# Mutating a nanobody against a DUF1934 protein

The target was a DUF1934 domain-containing protein from a Halanaerobiaceae bacterium, possibly just one domain of it. The site was a largely hydrophobic stretch of β-strands bordered by loops. All structures and binding effects here were predicted by computer, and none was measured.

Target sequence: MKRKIALSIRNEQDFGQDNTDLLEYKTVAFLYKKNEQYYILYPDENYNGARTYIKIQPEEESIIIYRYEPELQQSFRSGRTTTGRLETPYGIFNLEIDTRSLEIDLDKGELVLRYRLYLEGKYICLNYLKISWDIL

Starting nanobody: QVQLVESGGGLVQSGDSLRLSCTASGRPVSSLLMGWYRQAPGKRRELVADIIVGDITNYADSVKGRFTISRDNTKDTVYLQMNSLKPEDTAVYYCNAKDYFSTREYWGKGTQVTVSS

Co-folded model of the target and the binder:
């Protein structure tokens, strides 16, 4: 089942000492349901519209965000630290993602994540990520 | 919002050394891809050196062995040590910062380096 959606992405990054940054956009995307899993296919407007998907596994309390090129893989599991990948001109860097909270509300069309992000073992920031959508 | 302020430029003679500094505010330098670019009159802006997470460095061929990029994360400062300066190194040097997860990019206003014969 493919459904056209209005997708809203808002990520507030907290670097400590009142240093914050906001990455926010709205785009048109497509929502797929396959078995008990949901996929959102969208252009990442923070990266020139790069082809990206969100995989939502509500029973596993798990989300994956994957951008095809340049590659970015972020895995989120409630209350766990997971590994990921970030492609750069200097090669592929390892991510670690410490998911502090993960809320999936498919009836509202909303994902709310709070996670700590590490790049090559170095702490980067705390992220407050809200992903929401409306059926078009 | 990230702001970058360069310092340390000046007029020097061939063979001299200079150290440039770039102090960042708004985000820790450890969270950014930091680099130095330069632009000579009538030429395109070119990468000189950059430094990424884990202190991995990359240099333009024209400066390898003479220039060293480094950073002090506790001072949010990136350095460019320029040794054995040549007149060809004369340019405005710009500090640059790139986000790892988006195309967002930040530039300083630049600092002039002039190397006389």
């Amino acid at each position: 089942m493919k459904r056209k959606i209005a997708l809203s992405i808002r990520n507030e990054q907290d670097f400590g000492q009142d240093n914050t940054d906001l990455l926010e956009y709205k785009t048109v995307a497509f929502l797929y349901k396959k078995n008990e899993q949901y996929y959102i296919l969208y252009p990442d407007e923070n990266y020139n519209g790069a082809r990206t998907y969100i995989k939502i596994q509500p029973e596993e309390e798990s989300i994956i965000i994957y951008r095809y090129e340049p590659e970015l893989q972020q895995s989120f599991r409630s209350g766990r630290t997971t590994t990921g990948r970030l492609e750069t001109p200097y090669g592929i860097f390892n991510l670690e993602i410490d998911t502090r909270s993960l809320e999936i509300d498919l009836d509202k069309g909303e994902l709310v994540l709070r996670y700590r992000l590490y790049l090559e073992g170095k702490y980067i920031c705390l992220n407050y990520l809200k992903i929401s959508w409306d059926i078009l | 919002q990230v702001q970058l302020v360069e310092s340390g430029g000046g007029l020097v003679q061939s063979g001299d050394s200079l150290r440039l500094s770039c102090t960042a505010s708004g985000r820790p330098v450890s969270s950014l891809l930091m680099g130095w670019y330069r632009q000579a009159p009538g030429k395109r802006r070119e990468l000189v050196a950059d430094i990424i997470v884990g202190d991995i460095t990359n240099y333009a061929d024209s400066v390898k062995g003479r220039f060293t990029i480094s950073r002090d994360n506790t001072k949010d400062t990136v350095y460019l040590q320029m040794n054995s300066l040549k007149p060809e190194d004369t340019a405005v040097y710009y500090c640059n910062a790139k986000d790892y997860f988006s195309t967002r990019e930040y530039w300083g206003k630049g600092t002039q380096v002039t190397v006389s014969s």

Residues are numbered sequentially along each chain, without an antibody numbering scheme. In the starting model, the nanobody's CDR1 lay against target F15. CDR2 met target Y90, F93 and L119, with binder D50 hydrogen-bonding to Y90. In CDR3, F101 sat among target L72, L86, L95 and L117, while T103 formed a backbone-to-backbone hydrogen bond with target N46.

Each variant was compared with the parent sequence, meaning the best design up to that point.

## P28D

P28D was predicted to be strongly unfavorable for binding. The CDR1 proline had rested against target F15, and the variant could not be placed on the target with confidence. Aspartate probably suited that aromatic neighbor poorly, and it also removed proline's restraint on the loop.

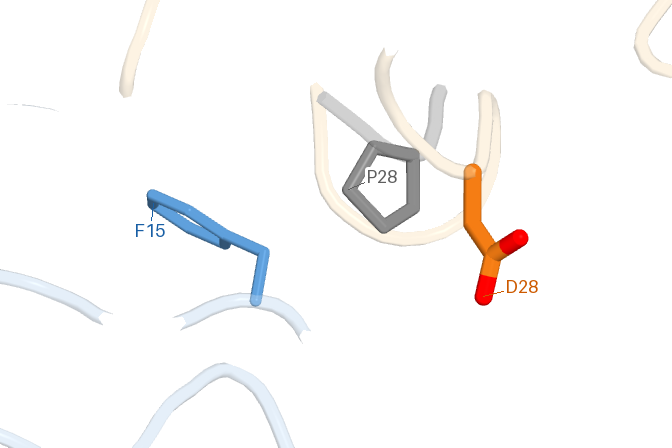
P28D beside target F15, with the old side chain in gray, the new one in orange and target residues in blue. Here and below, any dashes link polar atoms that lie close in one sampled model; the text counts only contacts that most of the models share.

## Y100K

Variant Y100K gave a large loss in predicted affinity. The CDR3 tyrosine had leaned on target L119, whereas lysine yielded no reliable binding pose. A flexible, charged chain was likely a poor substitute for a broad ring on this hydrophobic surface.

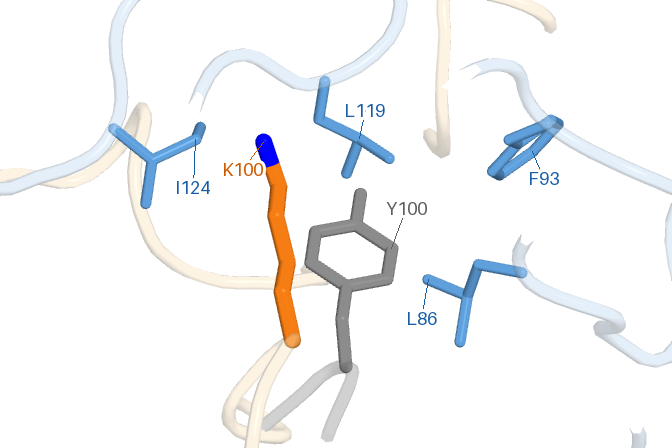
Y100K laid onto the parent's pose, with target L86, F93, L119 and I124.

## N58D

Following N58D, modelled binding to the target was reduced. The CDR2 asparagine had touched target Y90, but aspartate kept no consistent contact. The two are nearly the same size, so the likely problem was a negative charge that favored water over the tyrosine ring.

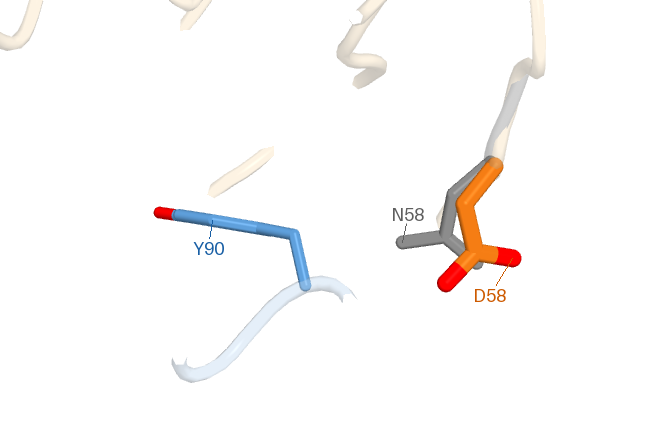
N58D next to target Y90.

## V53L

For V53L, predicted binding was lower. This CDR2 valine had fitted among target F93, L119, E120 and K122, and leucine retained only L119. Both side chains are hydrophobic, which suggests that shape mattered: valine is compact and branches close to the backbone, while leucine carries its bulk farther out.

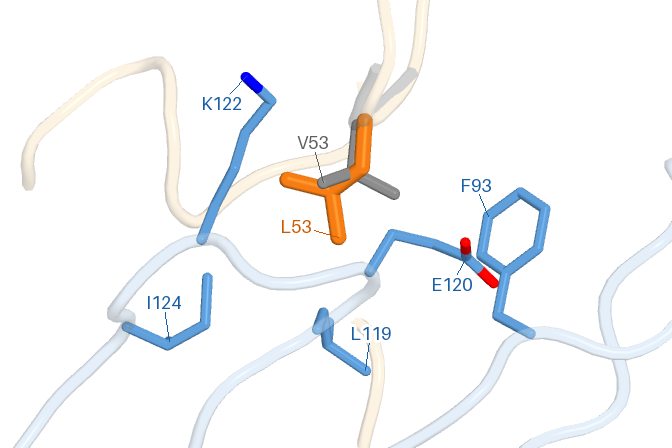
V53L among target F93, L119, E120, K122 and I124.

## S30Q

S30Q was binding-neutral in the prediction. The CDR1 serine had only grazed target I124, while the longer glutamine reached K122 and hydrogen-bonded to the Y123 backbone. A surface hydrogen bond often just replaces one made with water, which may be why it brought no clear benefit. Serine stayed.

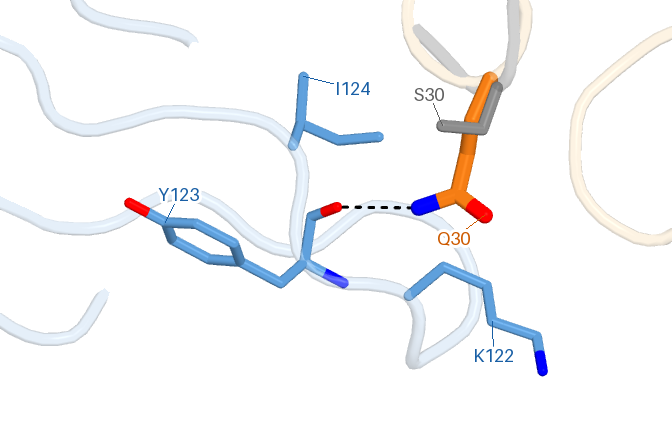
S30Q near target K122, Y123 and I124.

## S102E

The S102E variant appeared, by computation, to bind less strongly than the parent sequence. Glutamate kept this CDR3 serine's contact with target N46 and added L23. Elsewhere, however, binder R27 lost its salt bridge to target D21, and binder R104 lost its hydrogen bond to the target L22 backbone. The long, charged side chain may have unsettled its surroundings, though neither lost bond can be singled out as the cause.

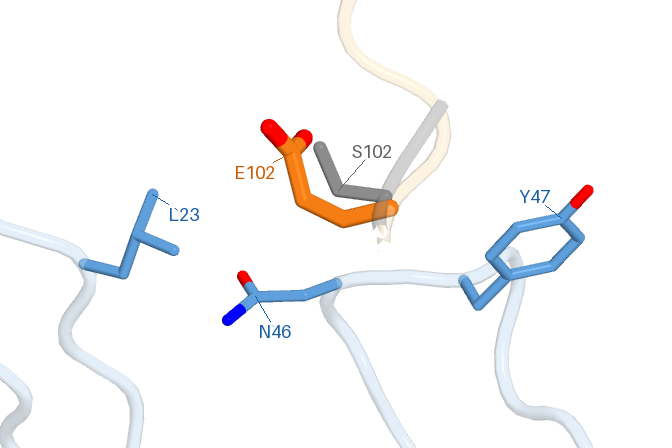
S102E with target L23, N46 and Y47.

## R27P

R27P was computed to be highly unfavorable. The CDR1 arginine had lain against target F15 and formed a salt bridge with D21, but with proline no dependable complex emerged. Losing the long side chain beside F15 was one plausible cause, and a second proline next to binder P28 may also have distorted the loop.

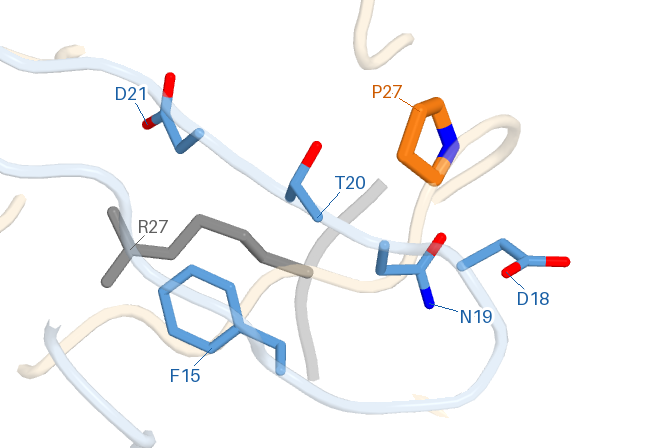
R27P superimposed on the parent's pose, with target F15, D18, N19, T20 and D21.

## S102T

Variant S102T gave a gain in predicted affinity and became the parent sequence. Threonine touched target N46 just as serine had, so the contacts did not explain the gain. Its extra methyl group may have improved the fit or steadied CDR3, without glutamate's length and charge. Binder R27 again lost its salt bridge to target D21, suggesting that this bridge was dispensable.

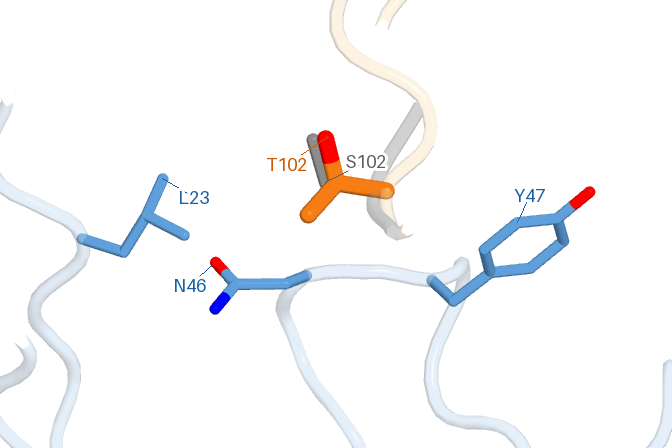
S102T alongside target L23, N46 and Y47.

## S31T

Following S31T, predicted binding was enhanced, and the mutation was carried forward with S102T. Serine at this CDR1 position had contacted target F15, whereas threonine reached both F15 and I124. The added methyl group probably filled a little space between these hydrophobic side chains while the hydroxyl was preserved.

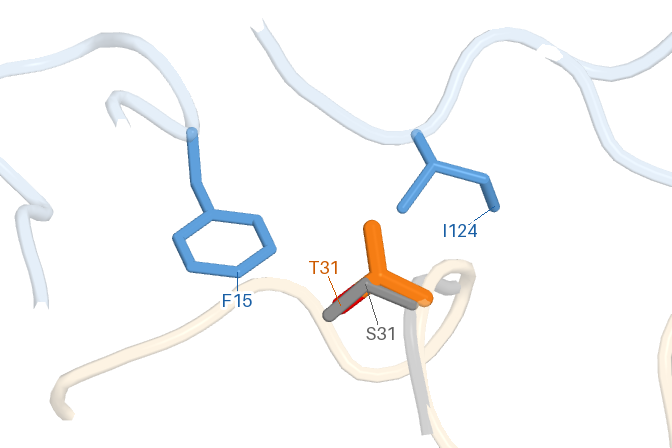
S31T with target F15 and I124.

## R27I

For R27I, modelled binding was much lower. In the current parent sequence, arginine still lay along target F15 without the salt bridge, yet isoleucine left the binding pose uncertain. Hydrophobicity alone was apparently not enough. Arginine's reach, or its flat, charged tip, which can interact favorably with aromatic rings, may have been what counted.

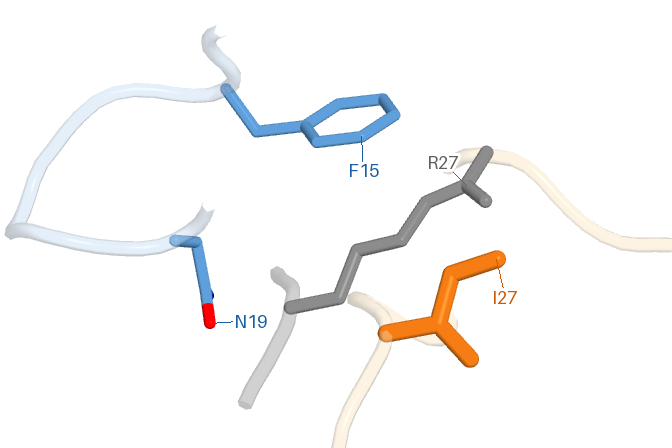
R27I near target F15 and N19.

## N58Y

N58Y was a predicted gain for binding and joined the two threonines in the parent sequence. Tyrosine contacted the same target residue as asparagine had, Y90. An aromatic ring likely offered that loop tyrosine a broader, less polar surface, which would also fit the poorer result with charged aspartate.

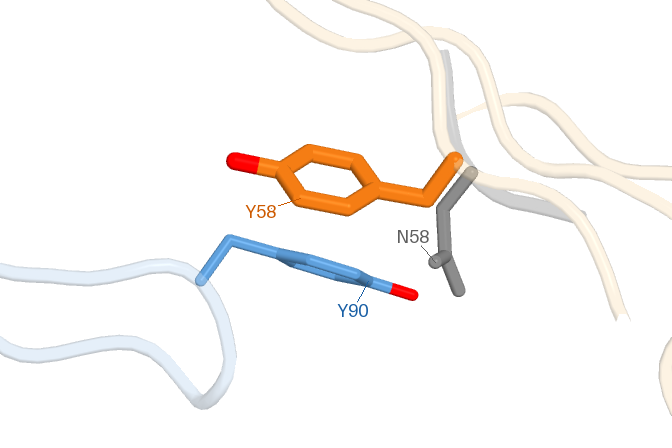
N58Y beside target Y90.

## R104K

The R104K variant seemed in the model to bind about as strongly as the parent sequence. Lysine preserved this CDR3 arginine's salt bridge to target D21 and its contact with L23, but lost the hydrogen bond to the L22 backbone. A positive charge on a long chain therefore appeared sufficient. Arginine was retained.

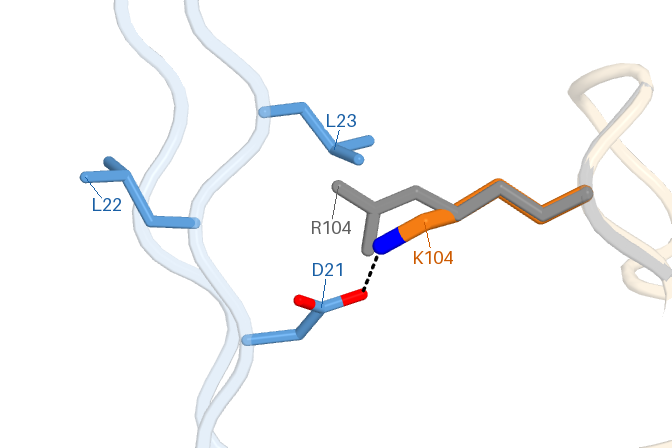
R104K with target D21, L22 and L23.

## S30Y

S30Y had no appreciable predicted effect on binding. Serine made no persistent target contact in this parent sequence, while tyrosine hydrogen-bonded to the backbone of target Y123. As with glutamine, reaching that backbone earned nothing clear, suggesting a tolerant position at the edge of the interface. The mutation was not kept.

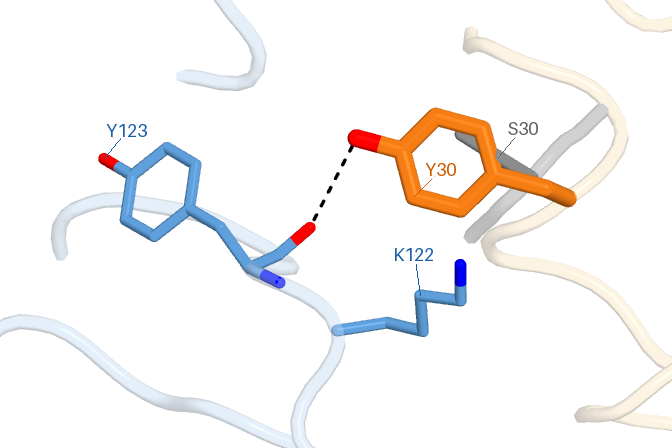
S30Y near target K122 and Y123.

## V53Y

Variant V53Y gave a steep drop in predicted affinity. Tyrosine still touched target E120 and K122 and added a hydrogen bond to the E120 backbone, but it gave up valine's hydrophobic contacts with F93 and L119.

The changes extended to CDR3. Binder Y100 picked up target L86 and T88, while binder T102 lost its contact with target N46 and binder T103 lost its backbone hydrogen bond to it. The ring was probably too large for valine's niche and shifted the nanobody, a more severe version of the apparent misfit with leucine.

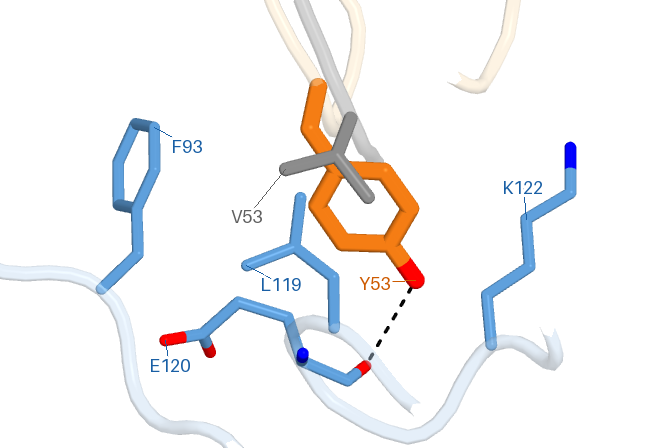
V53Y among target F93, L119, E120 and K122.

## G54L

Following G54L, computed binding was reduced. This CDR2 glycine had no lasting target contact, and leucine added contacts with target E120 and K122. Those charged residues may have been unrewarding partners for a hydrophobic side chain. The loop may also have needed a backbone shape that glycine adopts more easily.

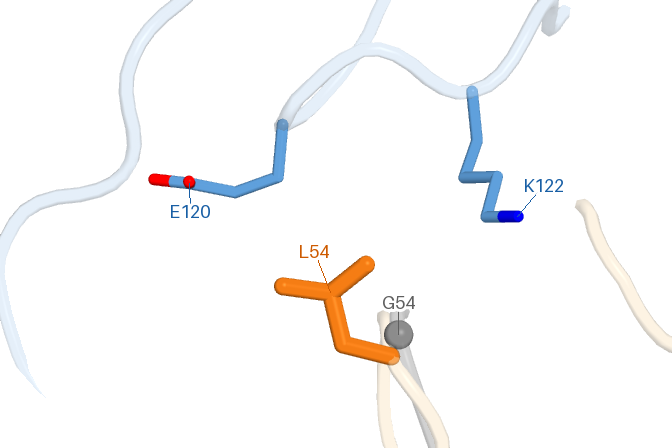
G54L beside target E120 and K122.

## R27T

For R27T, predicted binding was far lower. Arginine's contact with target F15 gave way to a complex that could not be modelled confidently. Threonine had helped at binder positions 31 and 102, but here it fared like proline and isoleucine. All three lack arginine's length and positive charge, so these variants could not show which feature mattered more.

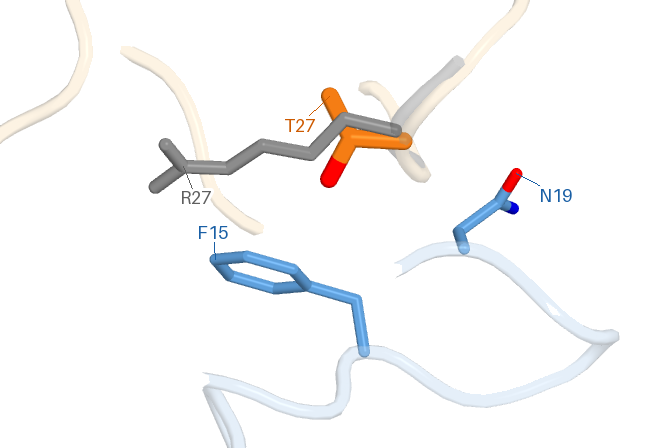
R27T laid onto the parent's pose, with target F15 and N19.

## Y100H

Y100H was a predicted loss for binding. Histidine kept the tyrosine's contact with target L119, but its smaller, more polar ring probably covered the leucine less well. The setback was milder than lysine had caused in an earlier parent sequence, consistent with a preference for a large aromatic side chain.

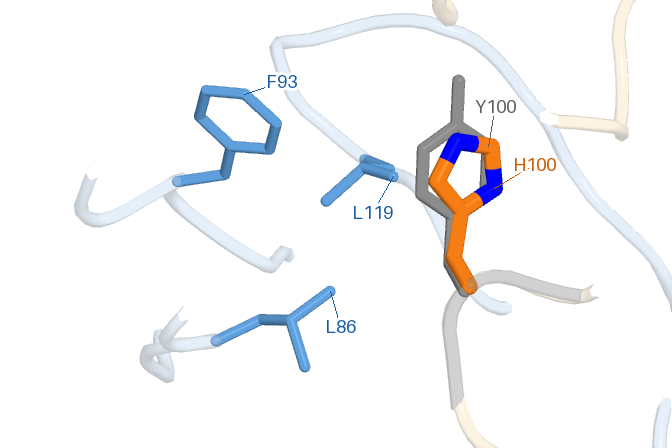
Y100H with target L86, F93 and L119.

## The final design

The best design overall combined S31T, N58Y and S102T, and its predicted binding was far better than that of the starting nanobody.

Final sequence: QVQLVESGGGLVQSGDSLRLSCTASGRPVSTLLMGWYRQAPGKRRELVADIIVGDITYYADSVKGRFTISRDNTKDTVYLQMNSLKPEDTAVYYCNAKDYFTTREYWGKGTQVTVSS

Its interface was modelled with confidence. It included a hydrogen bond from the binder F101 backbone to target R67, which could not be traced to any single mutation.

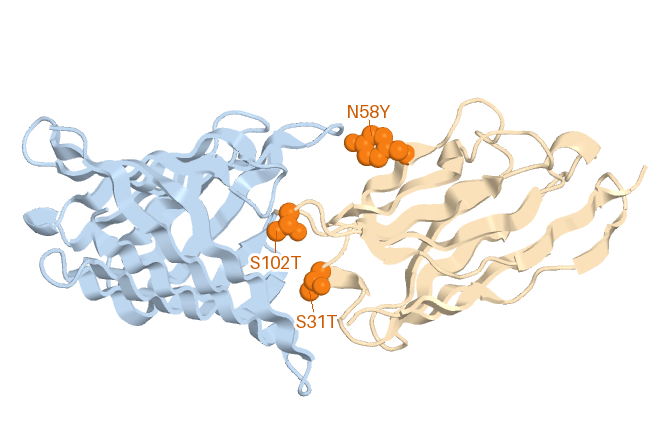
The whole final complex, with the target in pale blue, the binder in pale orange and the side chains that differ from the start as orange spheres.

## What this target wants from a binder

Around target F15, the predictions favor arginine at binder position 27, proline at 28 and threonine at 31, where it also reaches target I124. In CDR2, they favor a compact valine at 53 against target F93 and L119, glycine at 54, and tyrosine at 58 beside target Y90. Binder L33, D50 and I52 also met Y90, but were never varied.

In CDR3, the predictions favor tyrosine at 100 against target L119 and a small, neutral threonine at 102 beside target N46. Either arginine or lysine served at 104, opposite target D21. Binder F101 among the target's leucines and the T103 backbone bond to N46 look central in the models, although neither position was mutated.

The predictions argue against shortening R27, enlarging V53 or G54, and introducing charge at binder positions 28, 58, 100 or 102. Extra hydrogen bonds from position 30 offered no clear advantage. Overall, they favor slightly larger, uncharged side chains at contacts that already exist and have room to spare.